# Fitting a minibinder to the loops of an Lcl C-terminal domain

The surface this binder covers is made almost entirely of loops, and it mixes acidic side chains with aromatic and aliphatic ones. It belongs to an Lcl C-terminal domain-containing protein from a Porticoccaceae bacterium, and the binder is a helical minibinder of 63 residues. Every structure and every change in binding described here is computed from a model of the complex, and none is measured.

Target sequence: MDKVGGGVAGFDFTKLDSAGNDLAASAGSWSCVRDNHTGLIWEVKKSSGLHDSGSKFTWYSSDASNNGGDAGVADITNLCHGYTSGDSTTYCNTEAFVARVNAAGLCGASDWRLPAREELRSIVHYGADNSPRVDTDYFPNTSAFYWSSTPSVETAPYKSWGVGFNGGGDDRYLRSEFYRVRLVRDAGSSIE

Starting binder: SDEFRRYTLQEILEIMKEVLSEEELEILRDNGLSELYEILYKMGGTEEKLKEAIREYYEEKMQ

Computed backbone of the complex, before any changes:
Amino acid sequence: MDKVGGGVAGFDFTKLDSAGNDLAASAGSWSCVRDNHTGLIWEVKKSSGLHDSGSKFTWYSSDASNNGGDAGVADITNLCHGYTSGDSTTYCNTEAFVARVNAAGLCGASDWRLPAREELRSIVHYGADNSPRVDTDYFPNTSAFYWSSTPSVETAPYKSWGVGFNGGGDDRYLRSEFYRVRLVRDAGSSIE
Amino acid sequence: SDEFRRYTLQEILEIMKEVLSEEELEILRDNGLSELYEILYKMGGTEEKLKEAIREYYEEKMQ
């Protein structure tokens, strides 16, 4: 196999350090993963801190052109790292989390976003024998359900799509419910 | 202000907060909150009608 990096099955990933520099496949600590097939760069979830995999979020987007007609829910409870009552920049919703990760400059970048449904599905390992259905050598701390940016616009504009890494399926859920988030960014267009 | 209309999810949450305490909302989170959101979203109405529906739902669920 002529992979650029590594990964199980047909996957081809490269580990990145906290500044966004390439690491060897054997690196024991990394902050992001570049998917060498798609060019997407993924947040790596941790067991504590801003990127704690256990943090949960409501779905919220104030961008009416992309949210399908209902912004979702911004300010319901403290199920994420760093929540402070009365400070909306710390609230446990997808838009606020994206803003915090971008302000922190994860892997040297500030253009992080919620992944589309299909982007999130692109790292599901459908052939895995066991849960979670992801390459855990690259994506540790991955289980349960993750929000996508994809709204359900037609019959249920108050729902959004997400992907479950225990089974690999996707479904639509109420934006007021609490699910995990893994952010993504483009690797920067080499065109332009 | 007491006209029939439809509400966004955030507006529904704000109305719920006027009727229910934080503790009551936390209890509902595991006991029908998603169902209540869908009922209110589809129902619409005046704010007073929504407040009545919220109180009735909570009391019935908790009995």

On the target, one loop presents Asp70, Gly72, Val73, Asp75 and Ile76. Nearby lie Tyr158 and the stretch from Leu174 to Phe178. The binder meets them mainly with its first and third helices. Each trial alters the working design, meaning the best design so far, and is compared with it.

## Y37F

What happens when Tyr37, in the binder's third helix, loses its hydroxyl? With Y37F, predicted affinity is higher. The tyrosine rests against the target's Ser176, whereas the phenylalanine also reaches Val73 and Ile76, and binder Leu33 gains contact with Ile76. A wholly nonpolar ring probably settles more easily against these aliphatic side chains. Y37F enters the working design.

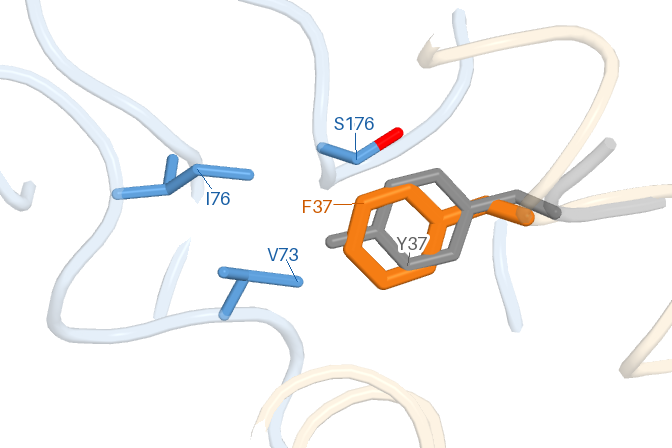
Y37F beside target Val73, Ile76 and Ser176, with the old side chain in gray, the new one in orange and the target's residues in blue. Here and below, any dashes link polar atoms that lie close in one sampled model; the text counts only contacts that most of the models share.

## Y41N

Can a small amide stand in for the binder's Tyr41, one turn further along? Y41N is predicted to diminish binding greatly. The tyrosine hydrogen-bonds to target Asp70 and lies against Tyr158, and with asparagine the model finds no reliable placement for the binder. Asparagine can form hydrogen bonds, but it likely lacks the reach and broad face to serve these partners. Tyr41 stays.

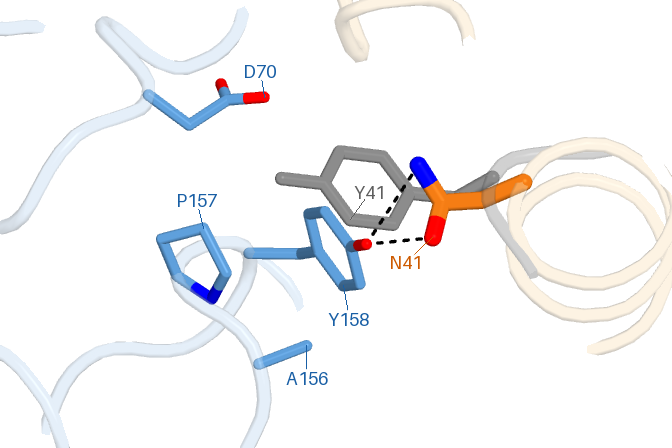
Y41N with target Asp70, Ala156, Pro157 and Tyr158.

## L9K and K17H

How does the binder's first helix respond to L9K and K17H together? Predicted affinity is far lower, and both are discarded. Leu9 nestles among target Asp70, Gly72, Val73, Tyr158 and Arg175, with a backbone hydrogen bond to Asp70. Lys17 forms a salt bridge with Asp75 and bonds to its backbone. The variant has no dependable bound structure. Burying a charge at position 9 or weakening the charge pair at 17 could each be costly, and this trial cannot separate them.

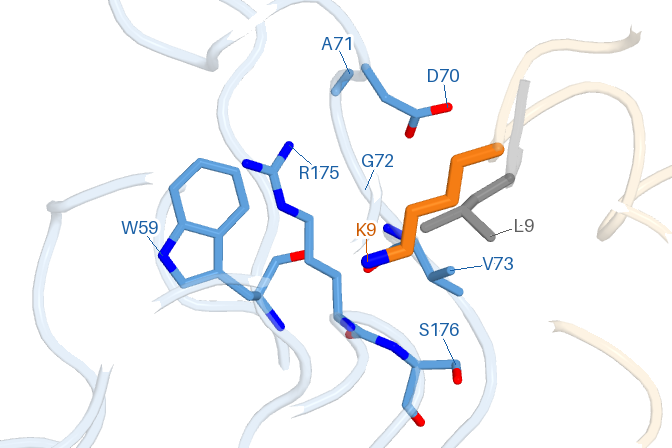
L9K, with the variant laid onto the earlier design's pose, near target Asp70, Gly72, Val73 and Arg175.

## L9E

What about a negative charge at binder position 9, with nothing else changed? L9E gives a much lower predicted affinity, and the binding mode becomes uncertain. The target's Arg175 might seem a partner for glutamate, but Asp70 is also close, and the leucine lies against Val73 and Tyr158. A carboxylate here would probably shed water for little return. The working design keeps Leu9.

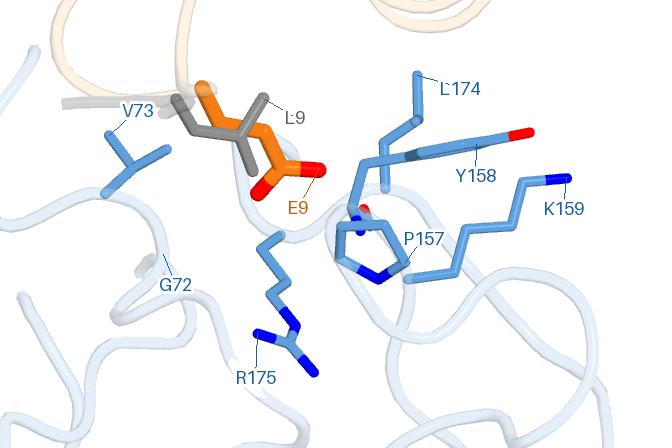
L9E among target Gly72, Val73, Tyr158, Leu174 and Arg175.

## R29E

Does reversing a charge in the binder's second helix matter? R29E leaves predicted affinity essentially unchanged. In the working design Arg29 hydrogen-bonds to target Thr77, while the glutamate leans against Phe178 instead. Neither partner is charged, which may explain the indifference. With no gain, Arg29 remains.

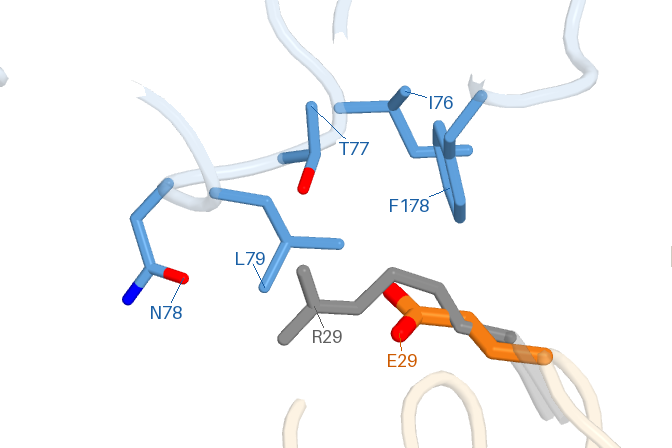
R29E near target Ile76, Thr77, Asn78, Leu79 and Phe178.

## K17V and F37Q

Suppose the binder's Lys17 becomes nonpolar while Phe37 becomes polar: what follows? Together, K17V and F37Q are predicted to diminish binding. Val17 touches target Thr77 but gives up the salt bridge and hydrogen bond to Asp75. Gln37 hydrogen-bonds to Ser176 but loses the ring's contact with Val73 and Ile76.

The whole binder also shifts. Its Leu9 leaves Asp70 and Gly72, Leu9 and Tyr41 meet target Pro157, and Leu13 meets Phe178. These new contacts apparently do not repay the losses, though neither substitution can be blamed alone. Neither is kept.

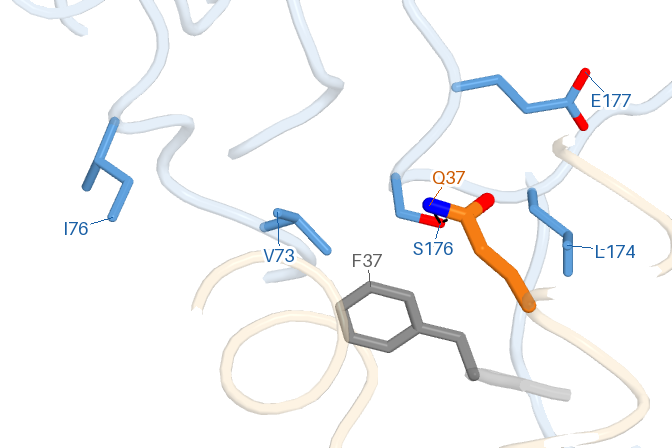
F37Q with target Val73, Ile76, Leu174, Ser176 and Glu177.

## E38D

How much difference does one methylene make in the binder's third helix? With E38D, predicted affinity is lower. Glu38 lies along target Tyr158 and Leu174, hydrogen-bonds to Tyr158 and forms a salt bridge with Lys159. Aspartate keeps the hydrogen bond and the Leu174 contact, but loses the salt bridge and the packing against Tyr158. The charge is the same, so reach is the likely issue, and Glu38 is retained.

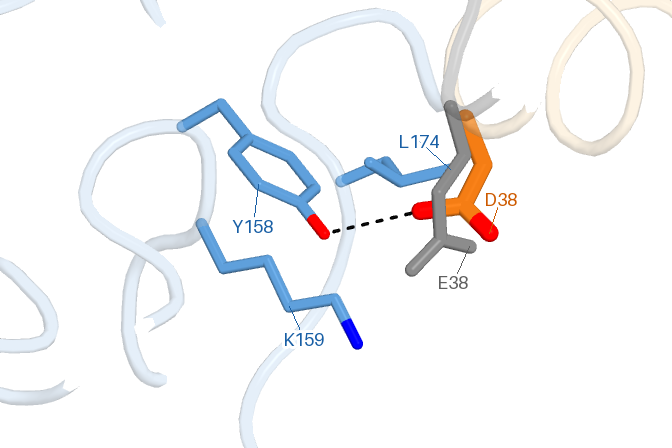
E38D beside target Tyr158, Lys159 and Leu174.

## Q10K

What does a lysine do at position 10, near the start of the binder's first helix? Q10K is predicted to diminish binding sharply. Gln10 bonds backbone to backbone with target Gly72 and also hydrogen-bonds to the backbone of Ala74. With lysine, the model cannot settle on a bound arrangement, even though the acidic Asp75 is nearby. A neutral amide, able both to donate and to accept hydrogen bonds, may fit this loop better. Gln10 stays.

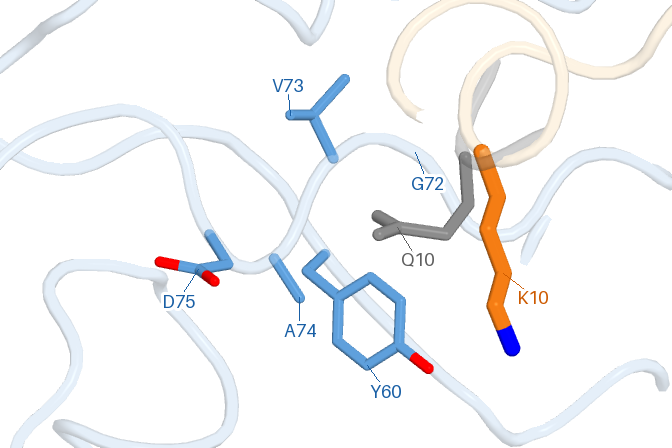
Q10K near target Tyr60, Gly72, Val73, Ala74 and Asp75.

## L9H and Y41R

What comes of pairing histidine at binder position 9 with arginine at 41? Predicted affinity is far lower for L9H with Y41R, and the pair is dropped. Both original residues contact target Asp70 and Tyr158, and no trustworthy complex emerges without them. Arginine could in principle pair with Asp70, but the variant gives up a nonpolar side chain and an aromatic ring in the same region. How the loss divides between them is unknown.

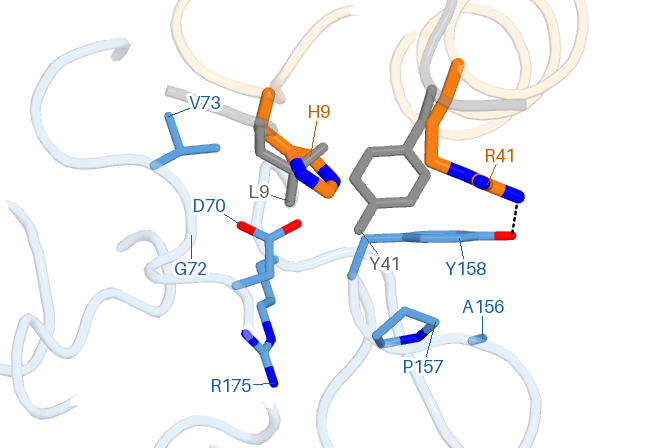
L9H and Y41R with target Asp70, Gly72, Val73, Pro157, Tyr158 and Arg175.

## L9Y and S34W

How does the binder fare with aromatic rings at positions 9 and 34? L9Y with S34W is predicted to diminish binding severely. Leu9 sits between the target's Val73 and Tyr158, while Ser34, in the third helix, touches Glu177 and hydrogen-bonds to it. The variant cannot be placed with any certainty. Crowding at either site is plausible, but neither substitution is isolated, and both are set aside.

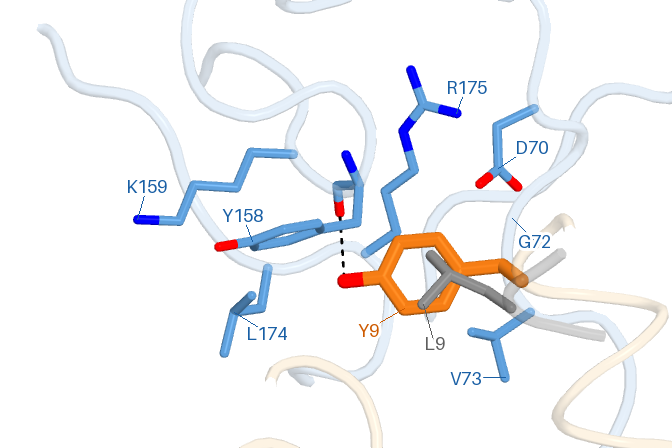
L9Y among target Asp70, Gly72, Val73, Tyr158 and Arg175.

## K42M

And if the binder's Lys42, late in the third helix, becomes methionine? K42M lowers predicted affinity. The lysine only grazes target Tyr158, whereas methionine makes fuller contact with it, so the contacts do not explain the result. An added contact is no guarantee of improvement, and Lys42 remains.

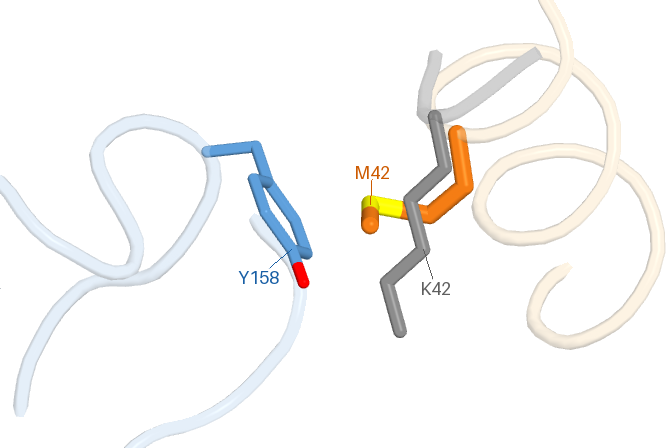
K42M beside target Tyr158.

## Q10V

Does a short, nonpolar side chain suit binder position 10? With Q10V, predicted affinity is much lower, and no convincing complex forms in the model. Valine could in principle keep the backbone bond to target Gly72, but its side chain cannot hydrogen-bond to Ala74, and its branching is unfavorable in a helix. Taken with Q10K, this suggests a need for glutamine's particular shape and bonding pattern. Gln10 is kept.

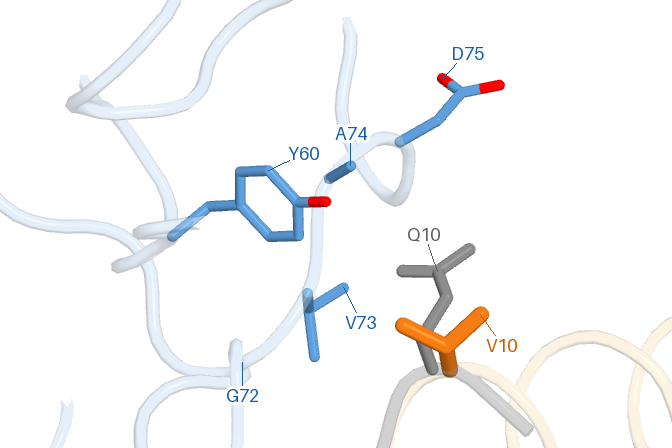
Q10V near target Tyr60, Gly72, Val73, Ala74 and Asp75.

## L9F

What if binder position 9 stays nonpolar but grows? L9F is predicted to diminish binding, though less than the other variants at this position. Phenylalanine keeps the backbone bond to target Asp70 and the contacts with Gly72, Val73 and Tyr158, but trades packing against Asp70 and Arg175 for Ser176. Elsewhere, binder Lys17 loses its bond to the Asp75 backbone, and Ser34 switches from Glu177 to Ser176. The site seems to prefer a nonpolar group of leucine's size, so Leu9 stays.

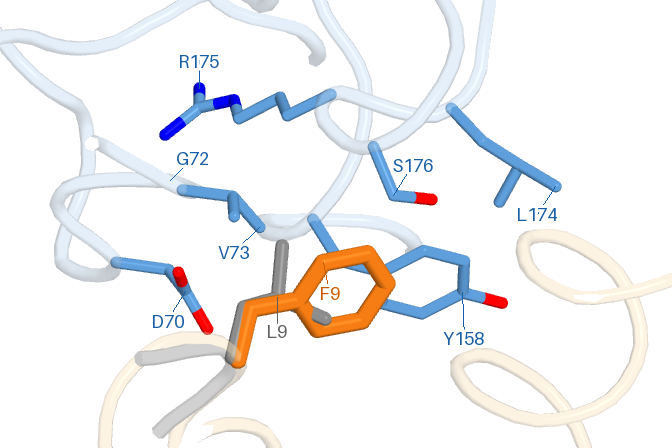
L9F among target Asp70, Gly72, Val73, Tyr158, Arg175 and Ser176.

## T8K and L25I

What do T8K, in the loop before the binder's first helix, and L25I, in its second helix, do together? The pair is predicted to boost binding. Thr8 only brushes target Asp70, while Lys8 lies against it and hydrogen-bonds to the backbone of Gly69. Leu25 has no consistent partner, while Ile25 reaches Ile76. A positive side chain by an acidic loop and a nonpolar one by an isoleucine both make chemical sense, so the credit cannot be assigned to either. Both join the working design.

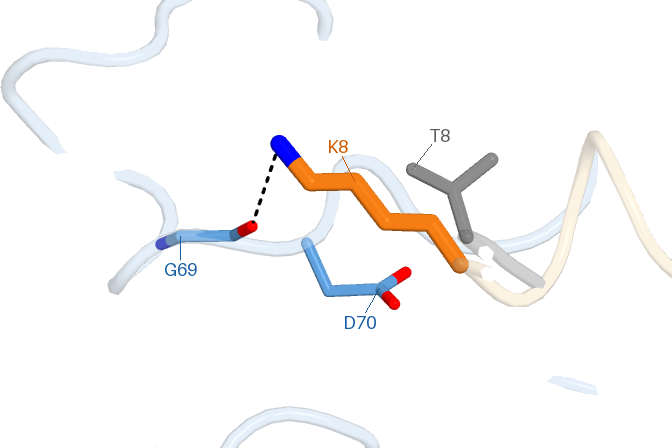
T8K beside target Gly69 and Asp70.

## L13A

What happens when Leu13, in the binder's first helix, is trimmed to alanine? With L13A, predicted affinity is far higher. The leucine presses against target Val73, Asp75 and Ile76, which the alanine hardly reaches, so the likely explanation lies with its neighbors.

Binder Met16 now meets Ile76, and Arg29 rests against Thr77. Gln10 exchanges its hydrogen bonds to Ala74 and Asp75 for one to Tyr60, and Glu14 no longer sits close to the like-charged Asp75. Removing bulk may let the helix seat more comfortably on the loop. L13A is carried forward.

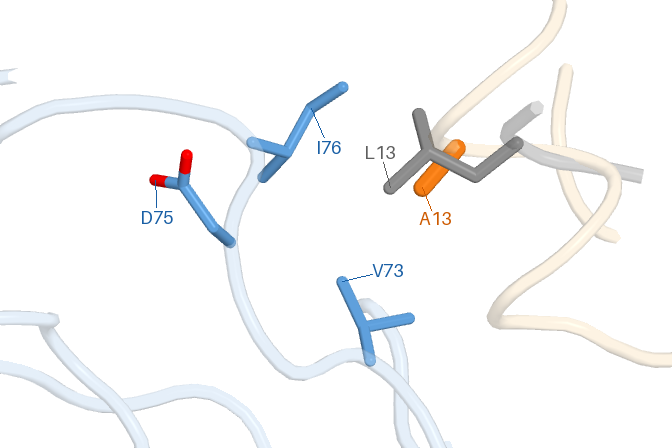
L13A beside target Val73, Asp75 and Ile76.

## The resulting design

The best design overall combines T8K, L13A, L25I and Y37F. Its predicted affinity is far higher than that of the starting binder, and its interface is modelled with confidence.

Final binder: SDEFRRYKLQEIAEIMKEVLSEEEIEILRDNGLSELFEILYKMGGTEEKLKEAIREYYEEKMQ

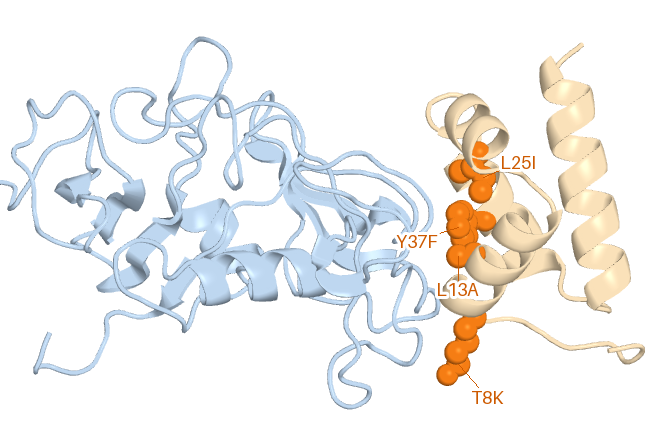
The whole final complex, with the target in pale blue, the binder in pale orange and the side chains that differ from the start as orange spheres.

## What this target wants from a binder

The predictions favor leucine at binder position 9, set among target Asp70, Gly72, Tyr158 and Arg175, and glutamine at 10, bonded to Gly72 and Tyr60. On the third helix, they favor tyrosine at 41 against Tyr158 and the longer acid, glutamate, at 38 against Tyr158 and Leu174.

Around the target's Ile76 they favor a nonpolar cluster of binder Met16, Ile25, Leu33 and Phe37, with a small residue at 13. Lysines at 8 and 17 complement the acidic loop, although neither they nor Ile25 are tested alone. Position 29 accepts either arginine or glutamate.

The predictions weigh against charge or extra bulk at 9, lysine or valine at 10, shorter side chains at 38 and 41, and methionine at 42. At 13 and 42 alike, the side chain that touches the target more is the less favored one, so each contact is best judged by how the whole interface fits around it.